The target is a cupin type-2 domain-containing protein from Haloferax sulfurifontis.

Target sequence: MVEHAALADLPPVMHASVFETDRPKTVRLRLEAGDEVPAHSHPGFDIVFHVVDGRMELTLDGETHEVAAGELMRFGGDRDISPRAPVDCSAVLVFAPTADD

Starting nanobody, numbered sequentially along the chain: QVQLVESGGGSVQAGGSLRLSCAASGYTISKSINAWFRQAPGKGDERVAVISEVIFIRNYADSVKGRFTISQDNAKNTVYLQMNSLKPEDTALYYCASSLSGFARSKFDNWGQGTQVTVSS

This is the structural model for those sequences.
């Protein structure tokens, strides 16, 4: 099945699933200024984190990285991850399962 | 009408276990941020656990990490809190809440009435 989506059509919620498939899982994260996502991890996944609007501060295992619109980060899901919004912002996240074999 | 109804509270001796349930109606938990909060007398409330299956988040307060497990059953529209190795300091009113907009307490729009958990030494 082929899916097509426009980010502008997604509901104004914090986490919107972009596609129905979860292989790979694709999520639009929308944060208002001052919002923070609590520390968490995604074992078994690598994450591509693409900031689309604004900028985010992404803390990975206690180290903070600023990611501006148009920039991407890729990291392993075994890290503790905590996004924070210094301004209104949004990102697209792709959760790629790690290969074992 | 949106409702959250907690159950499974009660009295238990230290070291024991309880499983809390939060049955939701009037909305779908699979798309929301779902959380358990607790309030002991004379204290502010504390978010003890939060789950969002949209992005595979589970997060716990340091005070319960390793002892409590949050989960949900989307077919039953029910959120759970498994509480193991209970301590007297876990005594509180436990209540569930949901949000579509964020993780801060002010972002939670739907709240249950609570279920009492009492842990004796």
């Amino acid at each position: 099945m082929v899916e097509h989506a426009a980010l502008a059509d997604l509901p104004p919620v914090m986490h919107a699933s972009v596609f129905e498939t979860d292989r790979p899982k694709t999520v639009r994260l929308r944060l208002e200024a001052g919002d923070e996502v609590p520390a968490h991890s995604h074992p078994g996944f690598d994450i591509v984190f693409h900031v689309v609007d604004g900028r985010m501060e992404l803390t990975l295992d206690g180290e903070t990285h600023e990611v501006a619109a148009g920039e991407l980060m890729r990291f392993g899901g075994d890290r503790d991850i905590s996004p924070r919004a210094p301004v209104d912002c949004s990102a697209v996240l792709v959760f790629a399962p790690t290969a074992d074999d | 009408q949106v409702q959250l109804v907690e159950s499974g509270g009660g009295s238990v001796q230290a070291g024991g276990s309880l499983r809390l349930s939060c049955a939701a109606s009037g909305y779908t938990i699979s798309k929301s941020i779902n959380a358990w909060f607790r309030q002991a007398p004379g204290k502010g409330d504390e978010r003890v656990a939060v789950i969002s299956e949209v992005i595979f988040i589970r997060n716990y307060a340091d005070s319960v990490k390793g002892r409590f497990t949050i989960s949900q059953d989307n077919a039953k529209n029910t959120v759970y809190l498994q509480m193991n190795s209970l301590k007297p300091e876990d005594t509180a009113l436990y209540y569930c809440a949901s949000s579509l907009s964020g993780f801060a307490r002010s972002k939670f729009d739907n709240w249950g009435q609570g279920t009492q958990v009492t842990v004796s030494s």

Every structure and binding outcome here is a prediction, with no measurement behind it.

The first step puts isoleucine in place of the binder's Arg58, in CDR2, and tryptophan in place of Leu100, in CDR3. Predicted affinity is about the same, so the starting design remains the running best. Position 58 only grazes the target before and after. Trp100, like leucine, rests against target Val13 and forms a backbone-to-backbone hydrogen bond with target Met14, a bond that needs no particular side chain.

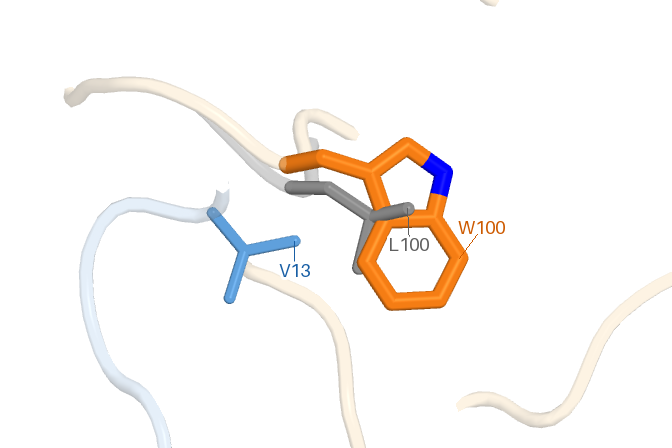
Tryptophan in place of Leu100 beside target Val13, with the old side chain gray, the new one orange and the target blue. Throughout, dashed lines are the polar contacts of just the one model drawn; the text follows the consensus of the predictions, so the two can differ.

Arginine in place of both Leu100 and Lys107 is predicted to be tolerated, with no gain to carry forward. Arg100 keeps the same contacts with target Val13 and Met14, probably using the hydrocarbon stem of its side chain against the valine. In CDR3, Arg107 preserves the positive charge and with it the salt bridges to target Glu32 and Asp35.

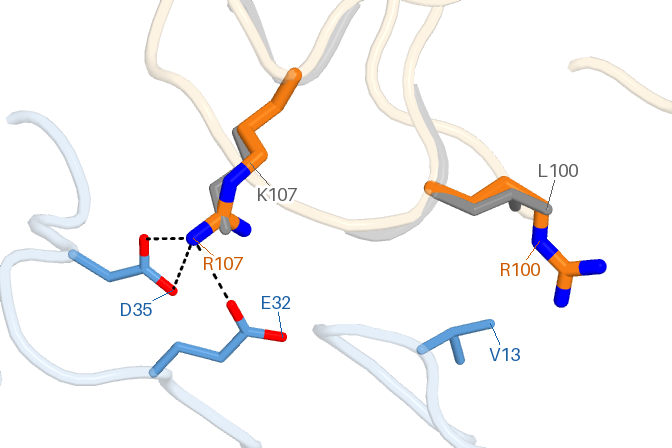
Arginine in place of Leu100 and Lys107, with target Val13, Glu32 and Asp35.

With glycine in place of Ser101 and valine in place of Phe103, predicted affinity falls sharply, and the calculation cannot place the binder reliably. Ser101 only brushes the target, whereas the Phe103 ring lies against target Met14, His15, Val37 and Pro38. Valine is probably too short to cover that surface, although glycine may also loosen CDR3. Both changes are dropped.

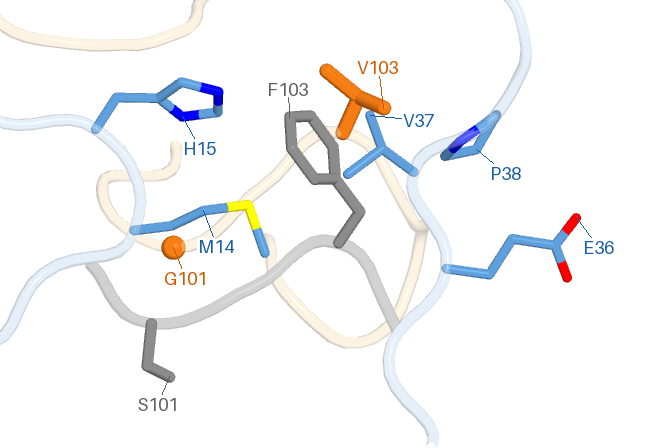
Glycine in place of Ser101 and valine in place of Phe103, with target Met14, His15, Val37 and Pro38.

Leucine in place of Ile55, in CDR2, is predicted to improve binding and gives a new running best. Isoleucine touches target His15, Val27 and Phe95 and makes a backbone hydrogen bond to target His42, while leucine keeps only the His15 contact. However, binder Ser52 gains a hydrogen bond to that histidine, and binder Val54 reaches target Ala16. Moving the side-chain branch away from the backbone may let the neighboring residues settle better.

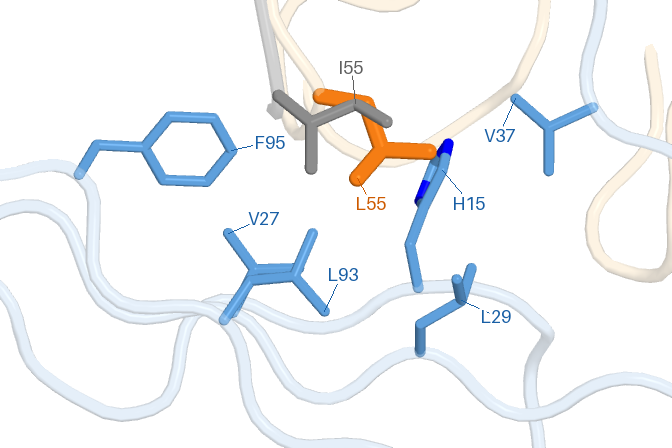
Leucine in place of Ile55, with target His15, Val27, Leu29 and Phe95.

The next step combines proline in place of Leu55 with alanine in place of Ser101. The pair is predicted to be severely damaging, leaves no dependable model of the complex, and is discarded. Proline restricts the backbone and lacks an amide hydrogen, so it could distort CDR2 where the loop meets target His15. The contribution of alanine cannot be separated out.

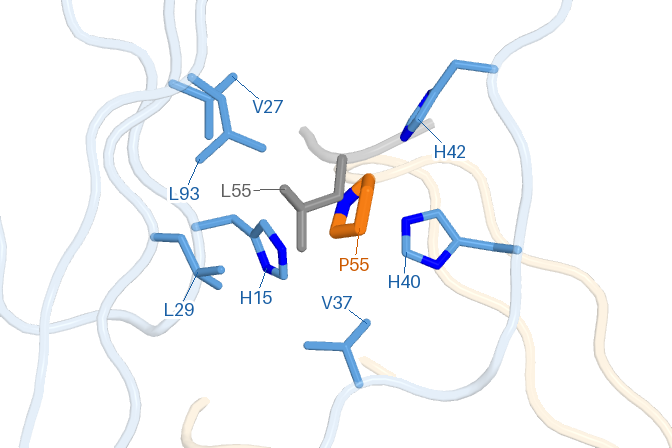
Proline in place of Leu55, with target His15, Val27, His40 and His42.

Isoleucine returns in place of Leu55, together with phenylalanine in place of Leu100. This variant is expected to be a weaker binder and is not kept. Phe100 retains leucine's contacts, and Ile55 recovers its earlier ones. Yet binder Ser52 and Ile33 lose touch with target His15, and binder Val54 with target Ala16. This largely undoes the rearrangement seen with Leu55, making position 55 the likelier cause.

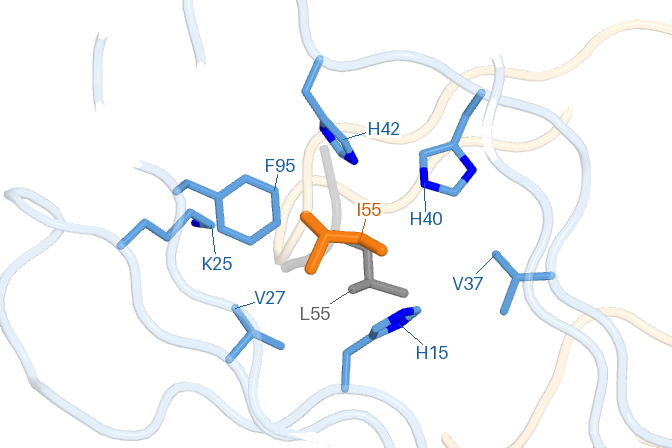
Isoleucine in place of Leu55, with target His15, Val27, His42 and Phe95.

Glutamine in place of Leu55 and leucine in place of Phe103 are strongly disfavored by the calculation, which finds no convincing binding arrangement. One change brings a polar amide to a nonpolar contact with target His15. The other removes the flat ring that covers target Met14, Val37 and Pro38. Either could be responsible, and the running best stands.

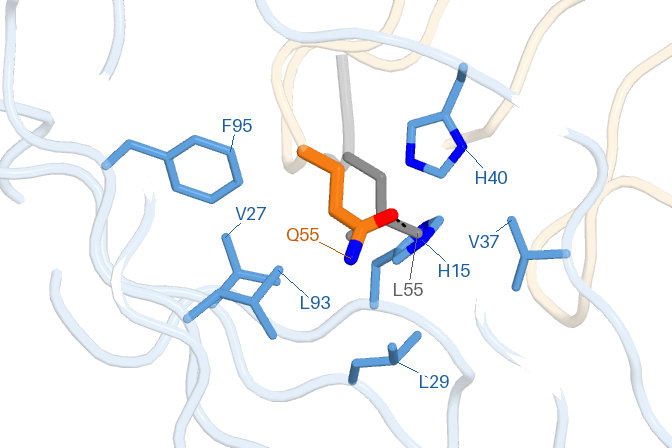
Glutamine in place of Leu55, with target His15, Val27, Leu29 and Phe95.

When glutamine goes in place of Val54, in CDR2, predicted affinity drops steeply, and valine stays. Valine fits against target His15, Ala16 and Val27, all on strands. Glutamine forms hydrogen bonds to target His15 and Ser17, plus a backbone bond to target Lys25, but gives up Ala16 and Val27. The new bonds apparently do not repay the lost packing and the cost of taking an amide out of water.

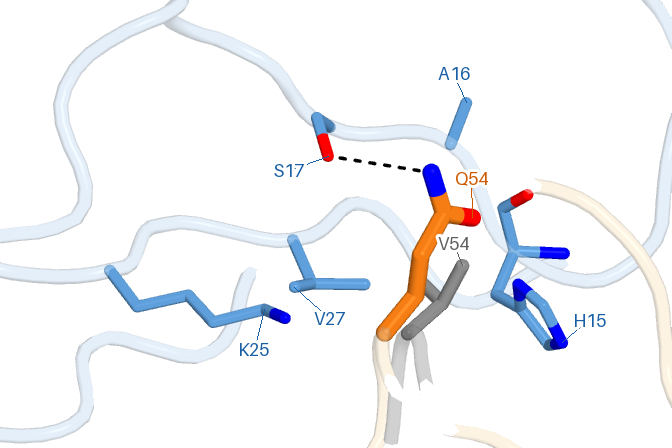
Glutamine in place of Val54, with target His15, Ala16, Ser17, Lys25 and Val27.

Histidine in place of Ser52, in CDR2, with arginine in place of Lys107, is predicted to impair binding and is set aside. Arg107 keeps both salt bridges, as it did when tolerated earlier, which points toward position 52. There a ring contact replaces serine's hydrogen bond to target His15. Binder Ile33 also loses His15, and binder Val54 leaves target Ala16 and Val27, suggesting that the larger residue crowds its neighbors.

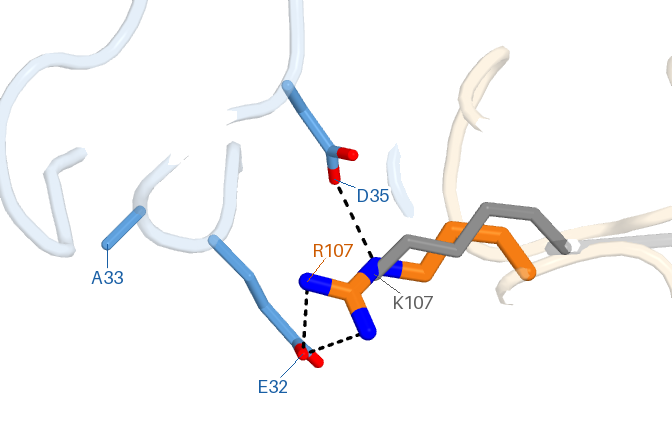
Arginine in place of Lys107, with target Glu32 and Asp35.

Tyrosine in place of both Ser101 and Phe103 leaves predicted affinity essentially level, and the running best is unchanged. Tyr101 reaches target Pro12 and Val13, while Tyr103 keeps the aromatic contacts and adds a hydrogen bond to target His15. Binder Ser52 loses its own bond to that histidine, and other CDR2 contacts shift, so gains and losses may cancel.

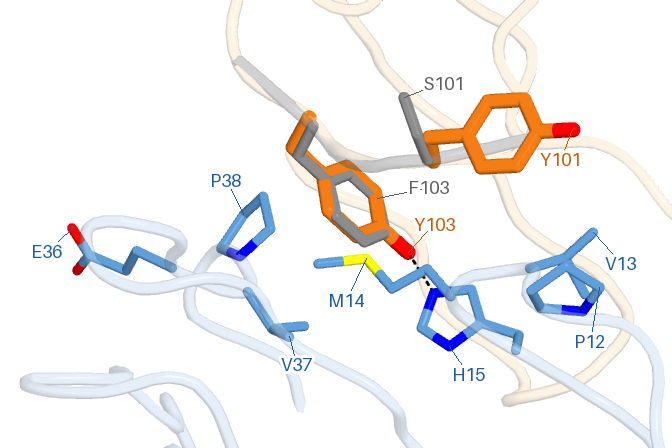
Tyrosine in place of Ser101 and Phe103, with target Pro12, Val13, Met14, His15, Val37 and Pro38.

A variant with tyrosine in place of Leu100 and leucine in place of Gly102 is expected to be a much weaker binder. It cannot be positioned on the target with confidence and is dropped. Position 100 has already accepted large side chains, so suspicion falls on position 102. Glycine there skims target Met14 and may allow a close approach, or a turn in CDR3, that leucine cannot.

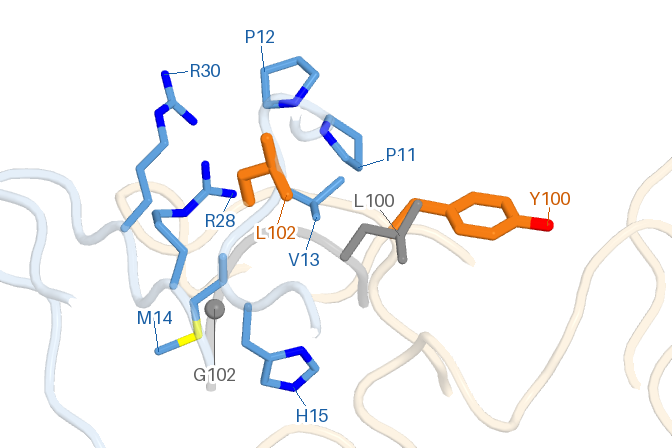
Tyrosine in place of Leu100 and leucine in place of Gly102, laid onto the earlier design's pose near target Val13, Met14 and His15.

Leucine in place of Ile57, in CDR2, and arginine in place of Ser101 raise predicted affinity substantially, and both enter the running best. Leu57 lies against target His40 as isoleucine did, and Arg101, like serine, makes only glancing contact with target Met14 and Asp35. Binder Leu55 gains a backbone hydrogen bond to target His42. These small differences do not explain so large a gain, and neither change can be credited alone.

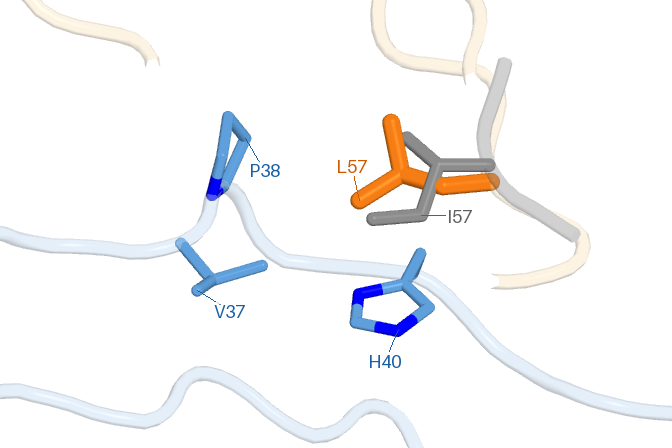
Leucine in place of Ile57, with target Val37, Pro38 and His40.

Tryptophan in place of Ser52 is predicted to be highly damaging, so serine is retained. The indole reaches target Met14, His15 and Leu29, and CDR3 gains backbone hydrogen bonds to target Asp35. However, serine's bond to His15 disappears, and binder Ile33, Val54 and Phe56 lose contact with target His15, Val27 and Phe45, respectively. As with histidine, bulk here seems to displace the surrounding residues.

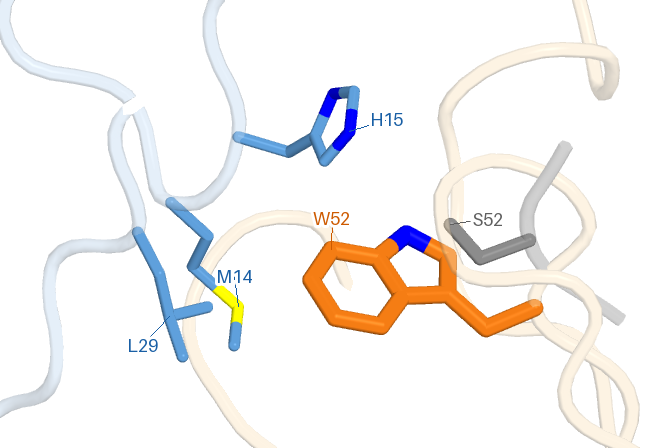
Tryptophan in place of Ser52, with target Met14, His15 and Leu29.

Isoleucine in place of Leu55, now paired with aspartate in place of Asn59 in CDR2, greatly lowers predicted affinity and is not adopted. Ile55 trades a contact with target Leu29 for one with target His40. Asp59 still touches target Pro38 but loses the hydrogen bond to the backbone of target Ala39, plausibly because a carboxylate cannot donate one as asparagine's amide can. Both changes may contribute.

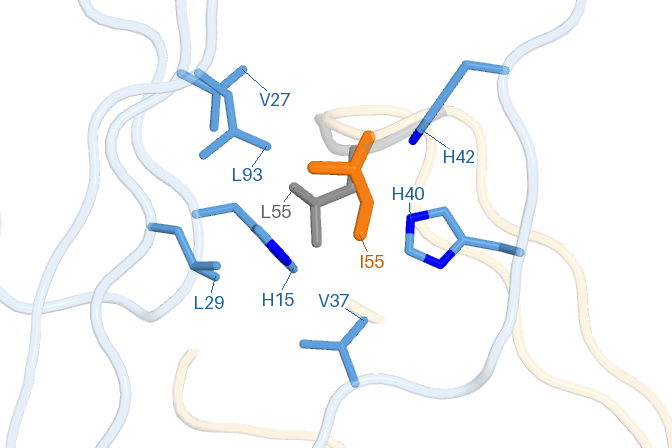
Isoleucine in place of Leu55, with target His15, Leu29, His40 and His42.

The calculation heavily disfavors arginine in place of both Gly102 and Phe103, producing no trustworthy complex, and the running best holds. Two long, charged side chains replace a glycine close to target Met14 and a ring against target Met14, Val37 and Pro38. Crowding and a poor match to this nonpolar patch are both plausible causes.

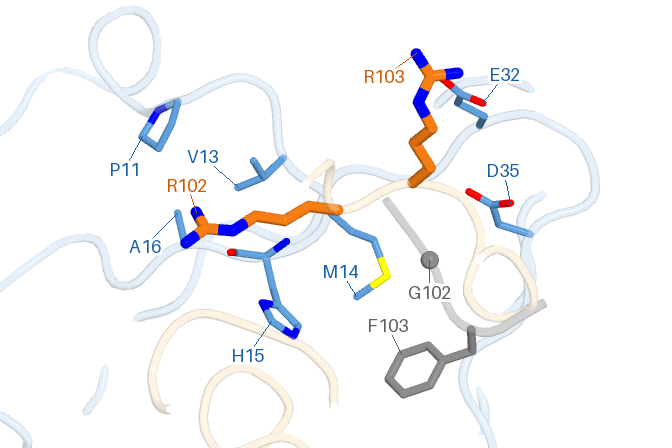
Arginine in place of Gly102 and Phe103, laid onto the earlier design's pose near target Met14, His15, Glu32 and Asp35.

Leucine in place of Phe56 and threonine in place of Arg58, both in CDR2, are predicted to be advantageous and are carried forward. Leu56 keeps the contacts with target Lys25, Phe45 and Phe95 while giving up target His42. Thr58, like arginine, only brushes target Ala39 and His40. Leucine may fit the two aromatic rings more comfortably, but the contacts do not establish which change helps.

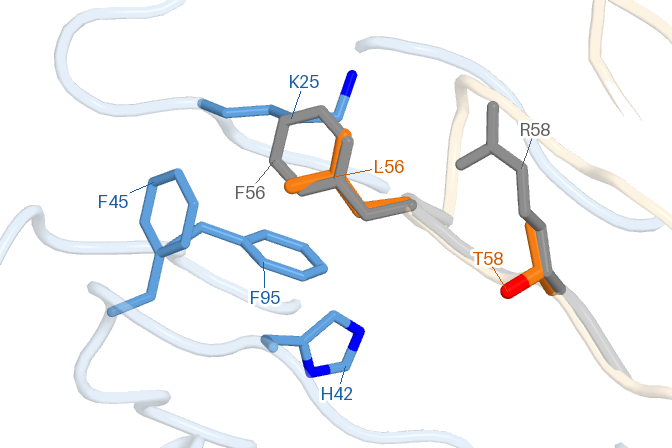
Leucine in place of Phe56 and threonine in place of Arg58, with target Lys25, His42, Phe45 and Phe95.

That design is the best overall, with a confidently modelled interface and much higher predicted affinity than the start. It carries Leu55, Leu56, Leu57, Thr58 and Arg101.

Final sequence: QVQLVESGGGSVQAGGSLRLSCAASGYTISKSINAWFRQAPGKGDERVAVISEVLLLTNYADSVKGRFTISQDNAKNTVYLQMNSLKPEDTALYYCASSLRGFARSKFDNWGQGTQVTVSS

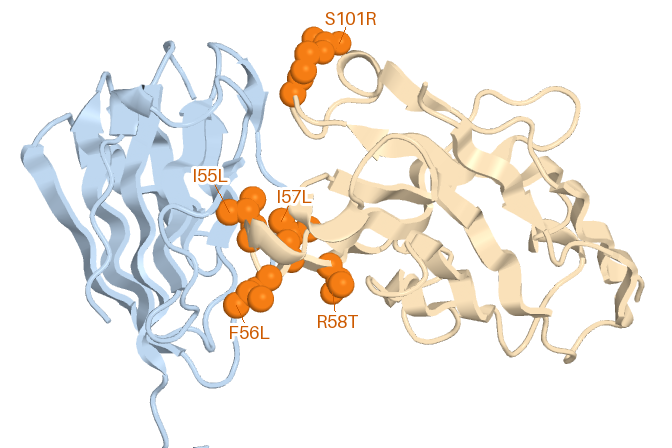
The final complex, with the target pale blue, the binder pale orange and the side chains that differ from the start as orange spheres.

For this target, the predictions favor a binder that closely surrounds the target's His15. In CDR2, that means a small hydrogen-bonding serine at 52, a compact nonpolar valine at 54 and leucine rather than isoleucine at 55, supported by Ile33 from CDR1. The best design also sets Leu56 against target Phe45 and Phe95, Leu57 against target His40, and Asn59 within hydrogen-bonding reach of the backbone of target Ala39.

In CDR3, the predictions favor an aromatic ring at 103 over target Met14, Val37 and Pro38, with glycine beside it at 102, though both preferences rest on paired changes. Every confident model that details position 107 has a positive charge there facing target Glu32 and Asp35. Binder positions 58, 100 and 101 accept more variety, with threonine, leucine and arginine in the best design. The changes to avoid are bulk at 52 or 102, glutamine at 54, proline or glutamine at 55, aspartate at 59 and loss of the ring at 103. Extra contacts are not favored when they come at the expense of the fit around the target's His15.